# Tuning a minibinder against a bacterial toxin

A surface that mixes greasy side chains with charged groups and exposed backbone poses a double problem. A binder has to cover the hydrophobic parts closely, while compensating any polar group it takes away from water. The surface here belonged to a toxin from Pseudomonadota, possibly a single domain of it, and the binder was a helical miniprotein of 68 residues.

Target sequence: MVTMKPFRWSPEKNEVLRSDRGISFERIVVAIESGGLIDILAHPNQAKYPRQQVLVVTCDDYAYLVPFVEESDYFFLKTIIPSRKATRDYLKQGEADAEN

Starting binder: EEKAQILVILFIEMKKAVKAGPKEGTKKERSRRALRKVFKRYPEAKEFWKTLNRRSKRRAYFFLGRLQ

Folding the sequences together gives this model.
């Protein structure tokens, strides 16, 4: 039986993201459903955060990093970071190789 | 939202299957083996896979390839 884990997040953080960056956790979820989930990475600070992972999600031709923690009953999404490096690495180089 | 949850779970489980699996074979063979292992453990994921569009399946295969 597949264990469903809802996405959760801080409503306060979501409001800040919406006002400051024009992006929201709901928009990320929609992007994932539309085939935008590209990768899942280990958190860059594995020594301190060995259980944190990062979703790499494309939305509107840009790549976003979404750090998250997998809990027993849910995925907690911590923030949404627009990434110029990930956009170059995943969207521009990957598209050339994949011949989309 | 339900489709997004399943996709994230699928990527996580594929990553686990690749990490735990034998290192023998080509990247394509190891990726296919990992996907089959996930489907055997989670038959509902196999049914969900059938509903994925071509773009989503391609993303999953590229992800598997990067893990090798």
């Amino acid at each position: 039986m597949v264990t469903m884990k809802p996405f959760r997040w801080s409503p306060e953080k979501n409001e800040v993201l919406r006002s400051d960056r024009g992006i929201s956790f709901e928009r990320i979820v929609v992007a994932i459903e539309s085939g935008g989930l590209i990768d899942i990475l280990a958190h860059p600070n594995q020594a301190k955060y060995p259980r944190q992972q990062v979703l790499v999600v494309t939305c509107d031709d840009y790549a976003y990093l979404v750090p998250f923690v997998e809990e027993s009953d849910y995925f907690f999404l911590k923030t949404i970071i627009p990434s110029r490096k990930a956009t170059r690495d995943y969207l521009k180089q990957g598209e050339a190789d994949a011949e989309n | 939202e339900e489709k997004a949850q399943i996709l994230v779970i699928l990527f996580i489980e594929m990553k686990k299957a690749v990490k735990a699996g034998p290192k023998e074979g080509t990247k394509k063979e190891r990726s296919r083996r990992a996907l089959r292992k996930v489907f055997k453990r989670y038959p509902e994921a196999k049914e969900f896979w059938k509903t994925l569009n071509r773009r989503s399946k391609r993303r999953a295969y590229f992800f598997l390839g990067r893990l090798q």

All structures were predicted, and every verdict on binding was computed from them rather than measured.

In the starting model, binder helix 1 lay across target residues including M4, F7, I32 and F75, while helix 4 met target I38, D39, I40 and Y90. Each candidate carried one or more substitutions in the binder and was compared with the reference, the best design up to that point.

1. The change was Q5N, and the predicted verdict was neutral for binding. In helix 1, Q5 had rested against target M4, K5, P6 and F7. The shorter asparagine gave up target P6 but hydrogen-bonded to the backbone of target K5, plausibly an even trade. The starting design remained the reference.

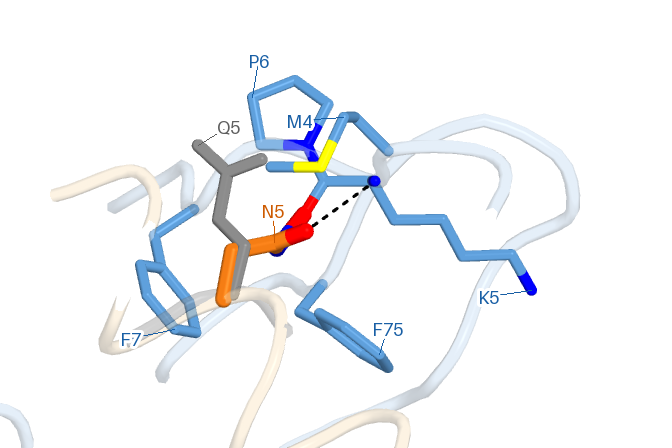
Q5N near target M4, K5, P6 and F7, with the old side chain in gray, the new one in orange and target residues in blue. In every panel, a dashed line is a polar contact in that particular model; the text counts only contacts that most of the models share.

2. Once Q5F was in place, the binder was predicted to hold the target about as before. The ring kept target P6 and F7 and exchanged target M4 and K5 for D73 and F75. Binder E2 and I6 also left target M4, so contact seemed to shift rather than grow. Q5 stayed.

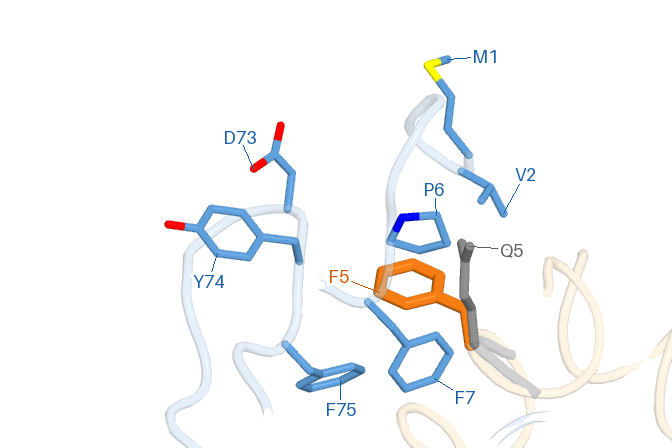
Q5F with target P6, F7, D73 and F75.

3. For E1N with V8G, the predicted effect on binding was strongly unfavorable. Binder E1 had touched target V29 and E33, and V8 had nestled among target F7, I32, L55 and F75. No reliable pose emerged, leaving no new contacts to inspect. Glycine probably emptied a hydrophobic site and loosened helix 1, although the two substitutions were not separated. Neither was kept.

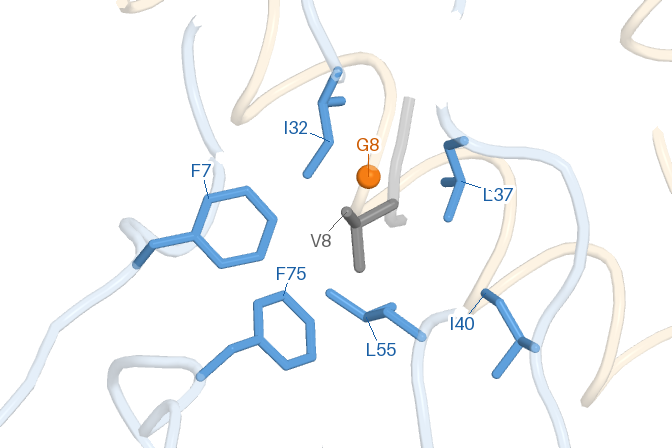
V8G with target F7, I32, L55 and F75.

4. Think of I6M with I12L as a predicted upgrade to binding. Both sat in helix 1, where position 6 still touched target M4. Position 12 kept target F75 but switched from target F68 to I40. Leucine branches farther from the backbone than isoleucine and suits helices better, which may have helped, but the credit belonged to the pair. This candidate became the reference.

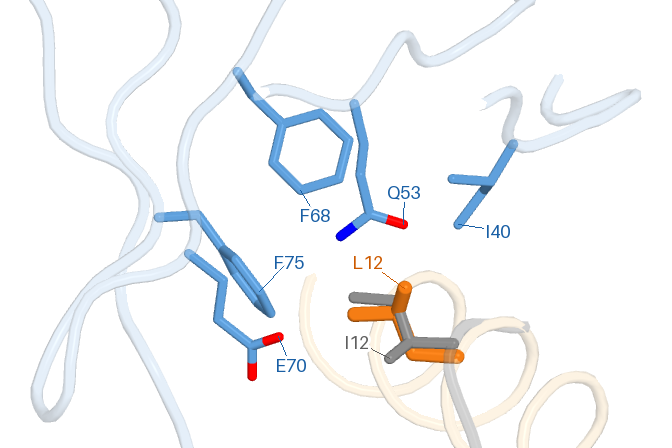
I12L with target I40, F68 and F75.

5. The changes were E1Q, F11Y and R66F, and the computed verdict was strongly destabilizing for binding. Position 1 lost its backbone hydrogen bond to target E33, while Y11 preserved the packing against target L37 and I40. In helix 4, R66 had formed a salt bridge with target D39, bonded to the backbone of target I38 and leaned on target Y90. Phenylalanine did none of this, making it a likely culprit. The reference stood.

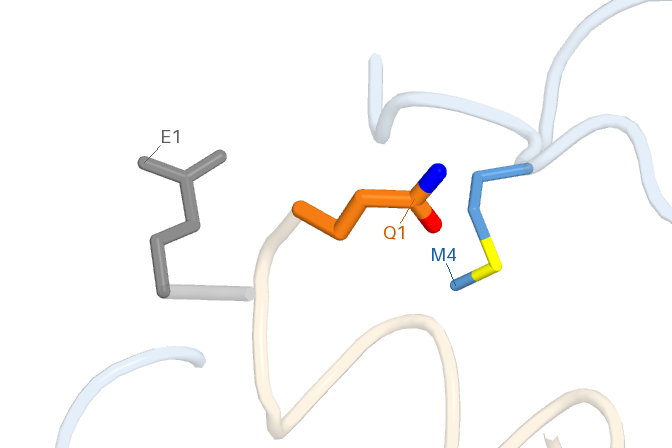
E1Q near target M4, with the old binder laid onto the new pose.

6. Once R66F was introduced alone, the binder was predicted to hold the target far more loosely. F66 again found no stable partner, and binder K15 lost its hydrogen bond to target Q53. This substitution was thus enough for a large loss, presumably because a neutral ring cannot replace arginine's charge and hydrogen bond donors. R66 stayed.

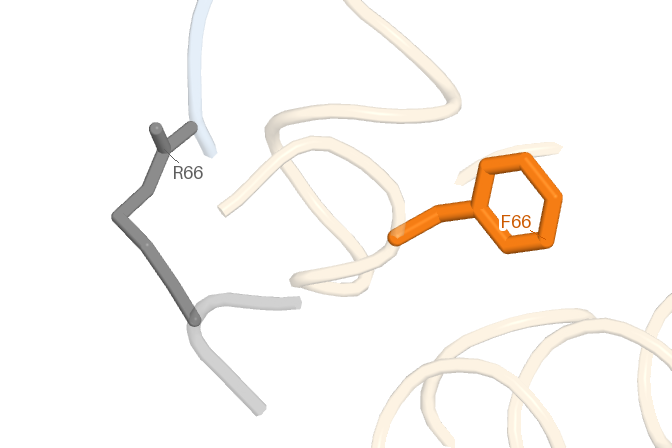
R66F, with the old binder laid onto the new pose and no target residue near enough to draw.

7. For S56L, the predicted effect on binding was neutral. This helix 4 serine had only grazed target G35, and leucine settled against it, while binder E44 lost contact with target M1. A glycine offers little surface to bury, which may explain the lack of benefit. The reference kept S56.

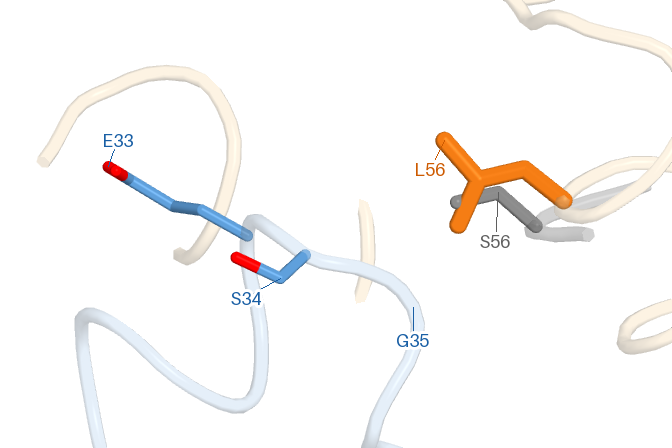
S56L beside target E33, S34 and G35.

8. Think of V8I, A45R and R66N as a predicted downgrade to binding. I8 touched target F7, L55 and F75 just as valine had, and position 45 made no lasting contact before or after. N66 lost all of arginine's interactions, the likeliest cause. Elsewhere, binder F62 gained target I38, but binder Q5 and I9 lost some packing on the target's N-terminal loop. All three substitutions were dropped.

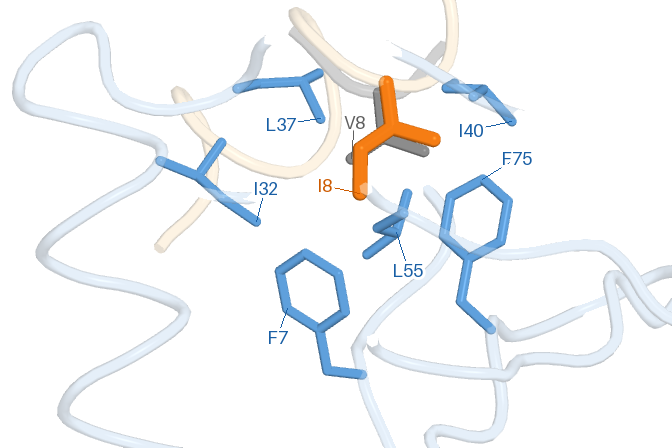
V8I among target F7, I32, L55 and F75.

9. The changes were E2D, F11L and E44I, and the predicted verdict was strongly destabilizing for binding. The shorter D2 scarcely reached target M4, L11 still met target L37 and I40, and position 44 moved from target M1 to V2. Binder K15 and F63 also changed partners. Leucine may have filled the aromatic ring's space poorly, but the contacts did not single out a cause. The reference was unchanged.

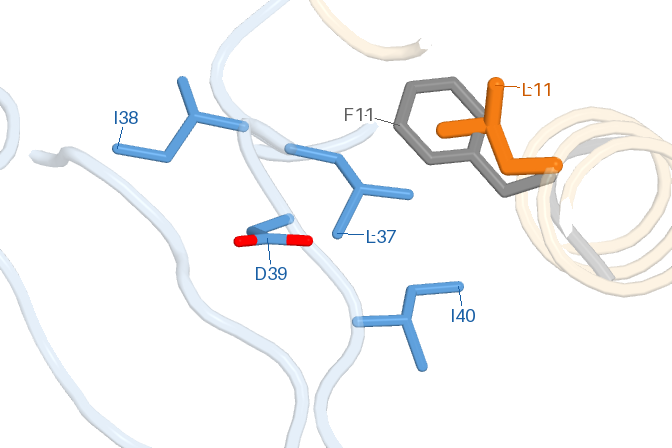
F11L with target L37, I38, D39 and I40.

10. Once A45L was in place, the binder was predicted to grip the target more tightly. Alanine in helix 3 had made no stable contact, whereas leucine reached target V2. Binder Q5 also gained a hydrogen bond to the backbone of target K5, and binder F62 met target I38. Arginine had found no partner here, suggesting that hydrophobic shape mattered as well as length. A45L joined the reference.

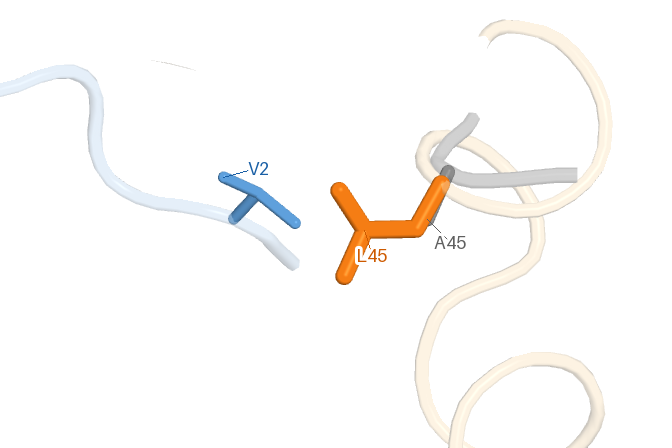
A45L with target V2.

11. For S56E, the computed effect on binding was neutral. A glancing contact with target G35 became one with target E33, while binder R55 and F62 lost their contacts with target S34 and I38, respectively. Serine, leucine and glutamate had all fared alike, as might be expected at the rim of an interface. S56 stayed.

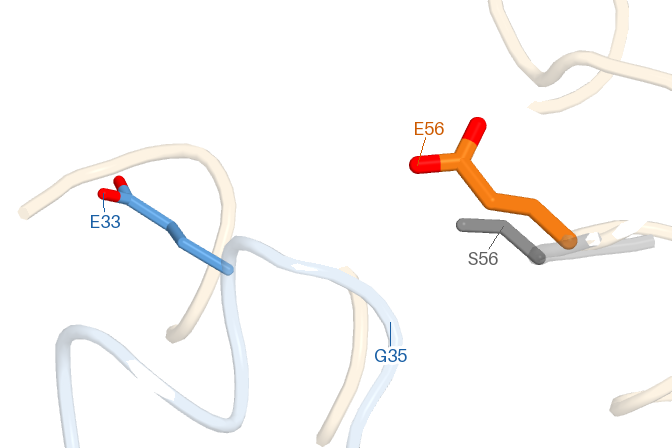
S56E with target E33 and G35.

12. Think of R55L with F62L as a large predicted downgrade to binding. R55 had hydrogen-bonded to the backbone of target S34, and F62 had rested on target I38. Neither leucine engaged the target, and binder F63 also lost target D39 and I40. Helix 4 appeared to lose much of its hold, which new contacts from binder F11 and K15 did not offset. The pair was discarded.

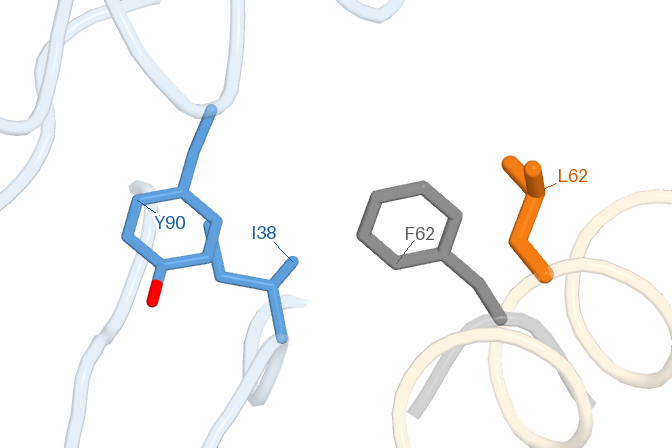
F62L with target I38 and Y90.

13. The change was E1S, and the predicted verdict was stabilizing for binding. At the binder's N-terminus, glutamate had met target E33 only through a backbone hydrogen bond. Serine both hydrogen-bonded to that residue and sat snugly against it. Removing a negative charge near the target's carboxylate may also have eased repulsion. E1S entered the reference.

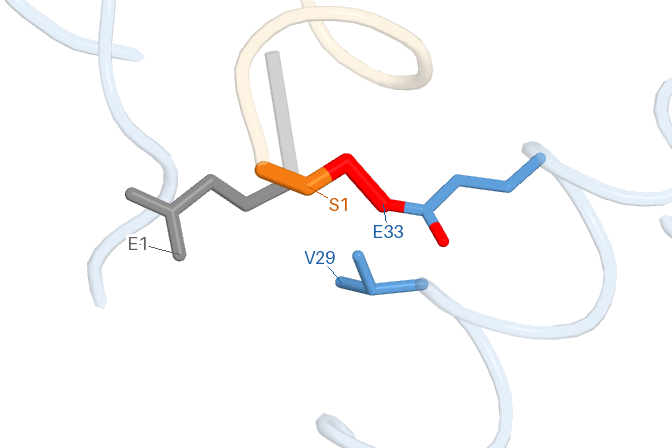
E1S with target V29 and E33.

14. Once E2K, A4R and L7I were introduced, the binder was predicted to hold the target more loosely. K2 still touched target M4. R4 added target V29 and a salt bridge to target E33, while I7 kept target I32 and added E33 and L37. Binder R55 lost its bond to target S34, and binder R66 moved a hydrogen bond from target Y90 to the backbone of target I38. The contacts did not readily explain the decline, a reminder that more of them need not mean a better design. The reference stood.

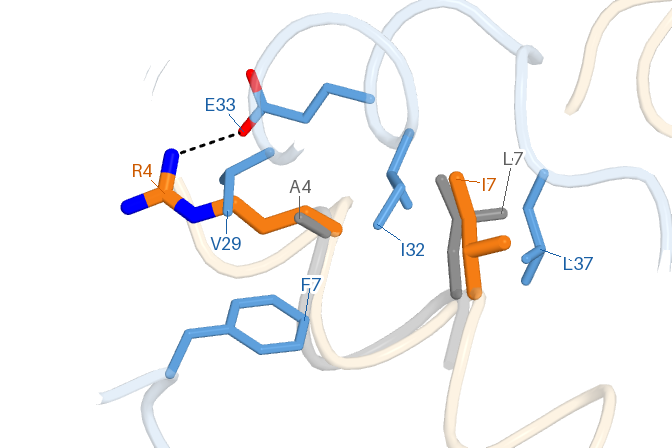
A4R and L7I with target F7, V29, I32, E33 and L37.

15. For M14L, R59I and F62N, the predicted effect on binding was favorable. Position 14 stayed off the interface. I59 retained the packing on target I38 but lost arginine's hydrogen bond to the backbone of target G35, which binder R55 took over by leaving target S34. N62 traded target I38 for a hydrogen bond to target D97. Binder F11 and R66 gained contacts with target I38, while binder K3 left target E33. Unlike the earlier leucine, asparagine found a new partner at position 62, which may have contributed. All three substitutions were carried forward together.

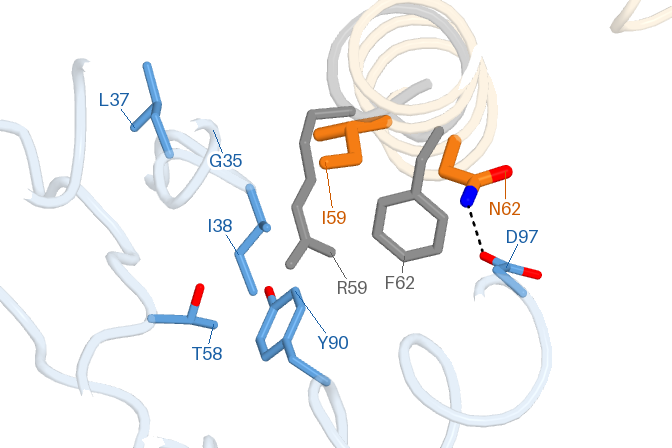
R59I and F62N with target G35, I38, Y90 and D97.

16. Think of S1Q with R66F as a predicted downgrade to binding. Q1 kept only a backbone hydrogen bond to target E33. This time F66 did lie against target D39 and Y90, but without the salt bridge or the bond to target I38, and binder R55 lost its bond to target G35. Packing alone seemed a poor replacement for polar interactions, although either substitution could have contributed. Neither was kept.

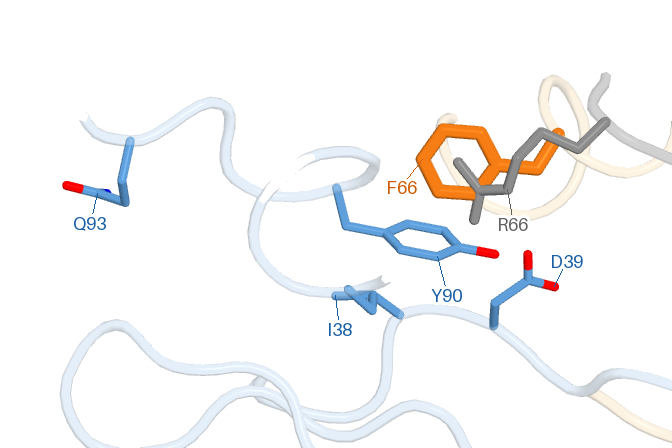
R66F with target I38, D39, Y90 and Q93.

The best design overall was candidate 15, which carried E1S, I6M, I12L, M14L, A45L, R59I and F62N. It was predicted to bind far better than the start, and its interface was modelled with confidence.

Final binder: SEKAQMLVILFLELKKAVKAGPKEGTKKERSRRALRKVFKRYPELKEFWKTLNRRSKRIAYNFLGRLQ

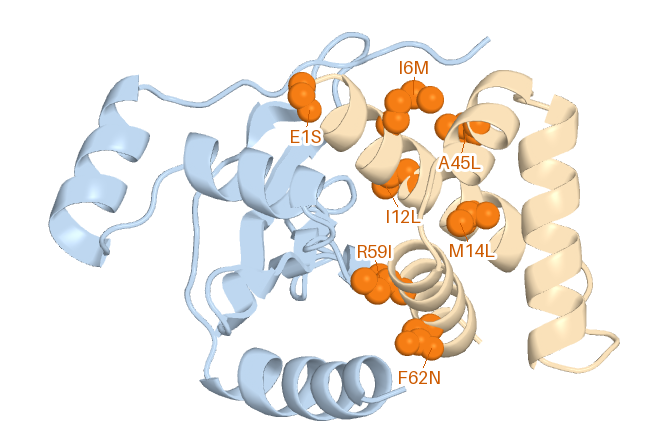
The final complex, with the target in pale blue, the binder in pale orange and side chains that differ from the start as orange spheres.

For this target, the predictions favored a hydrophobic face on helix 1: V8 against target F7, L55 and F75, F11 against target L37, I38 and I40, and L12 against target I40 and F75. Beside it, they favored polar contacts from helix 4, above all R66 paired with target D39. R55 bonded to the target's backbone and N62 bonded to target D97 also belonged to the best design, though neither position was tested alone. Two single substitutions supported a small polar residue at position 1, next to target E33, and a hydrophobic one at position 45 that could reach target V2. Positions 5 and 56 tolerated the alternatives tried.

The predictions argued most clearly against replacing R66. With less certainty, because the substitutions came in groups, they also disfavored glycine at position 8, leucine at 11, arginine at 4, and leucines at 55 and 62 together.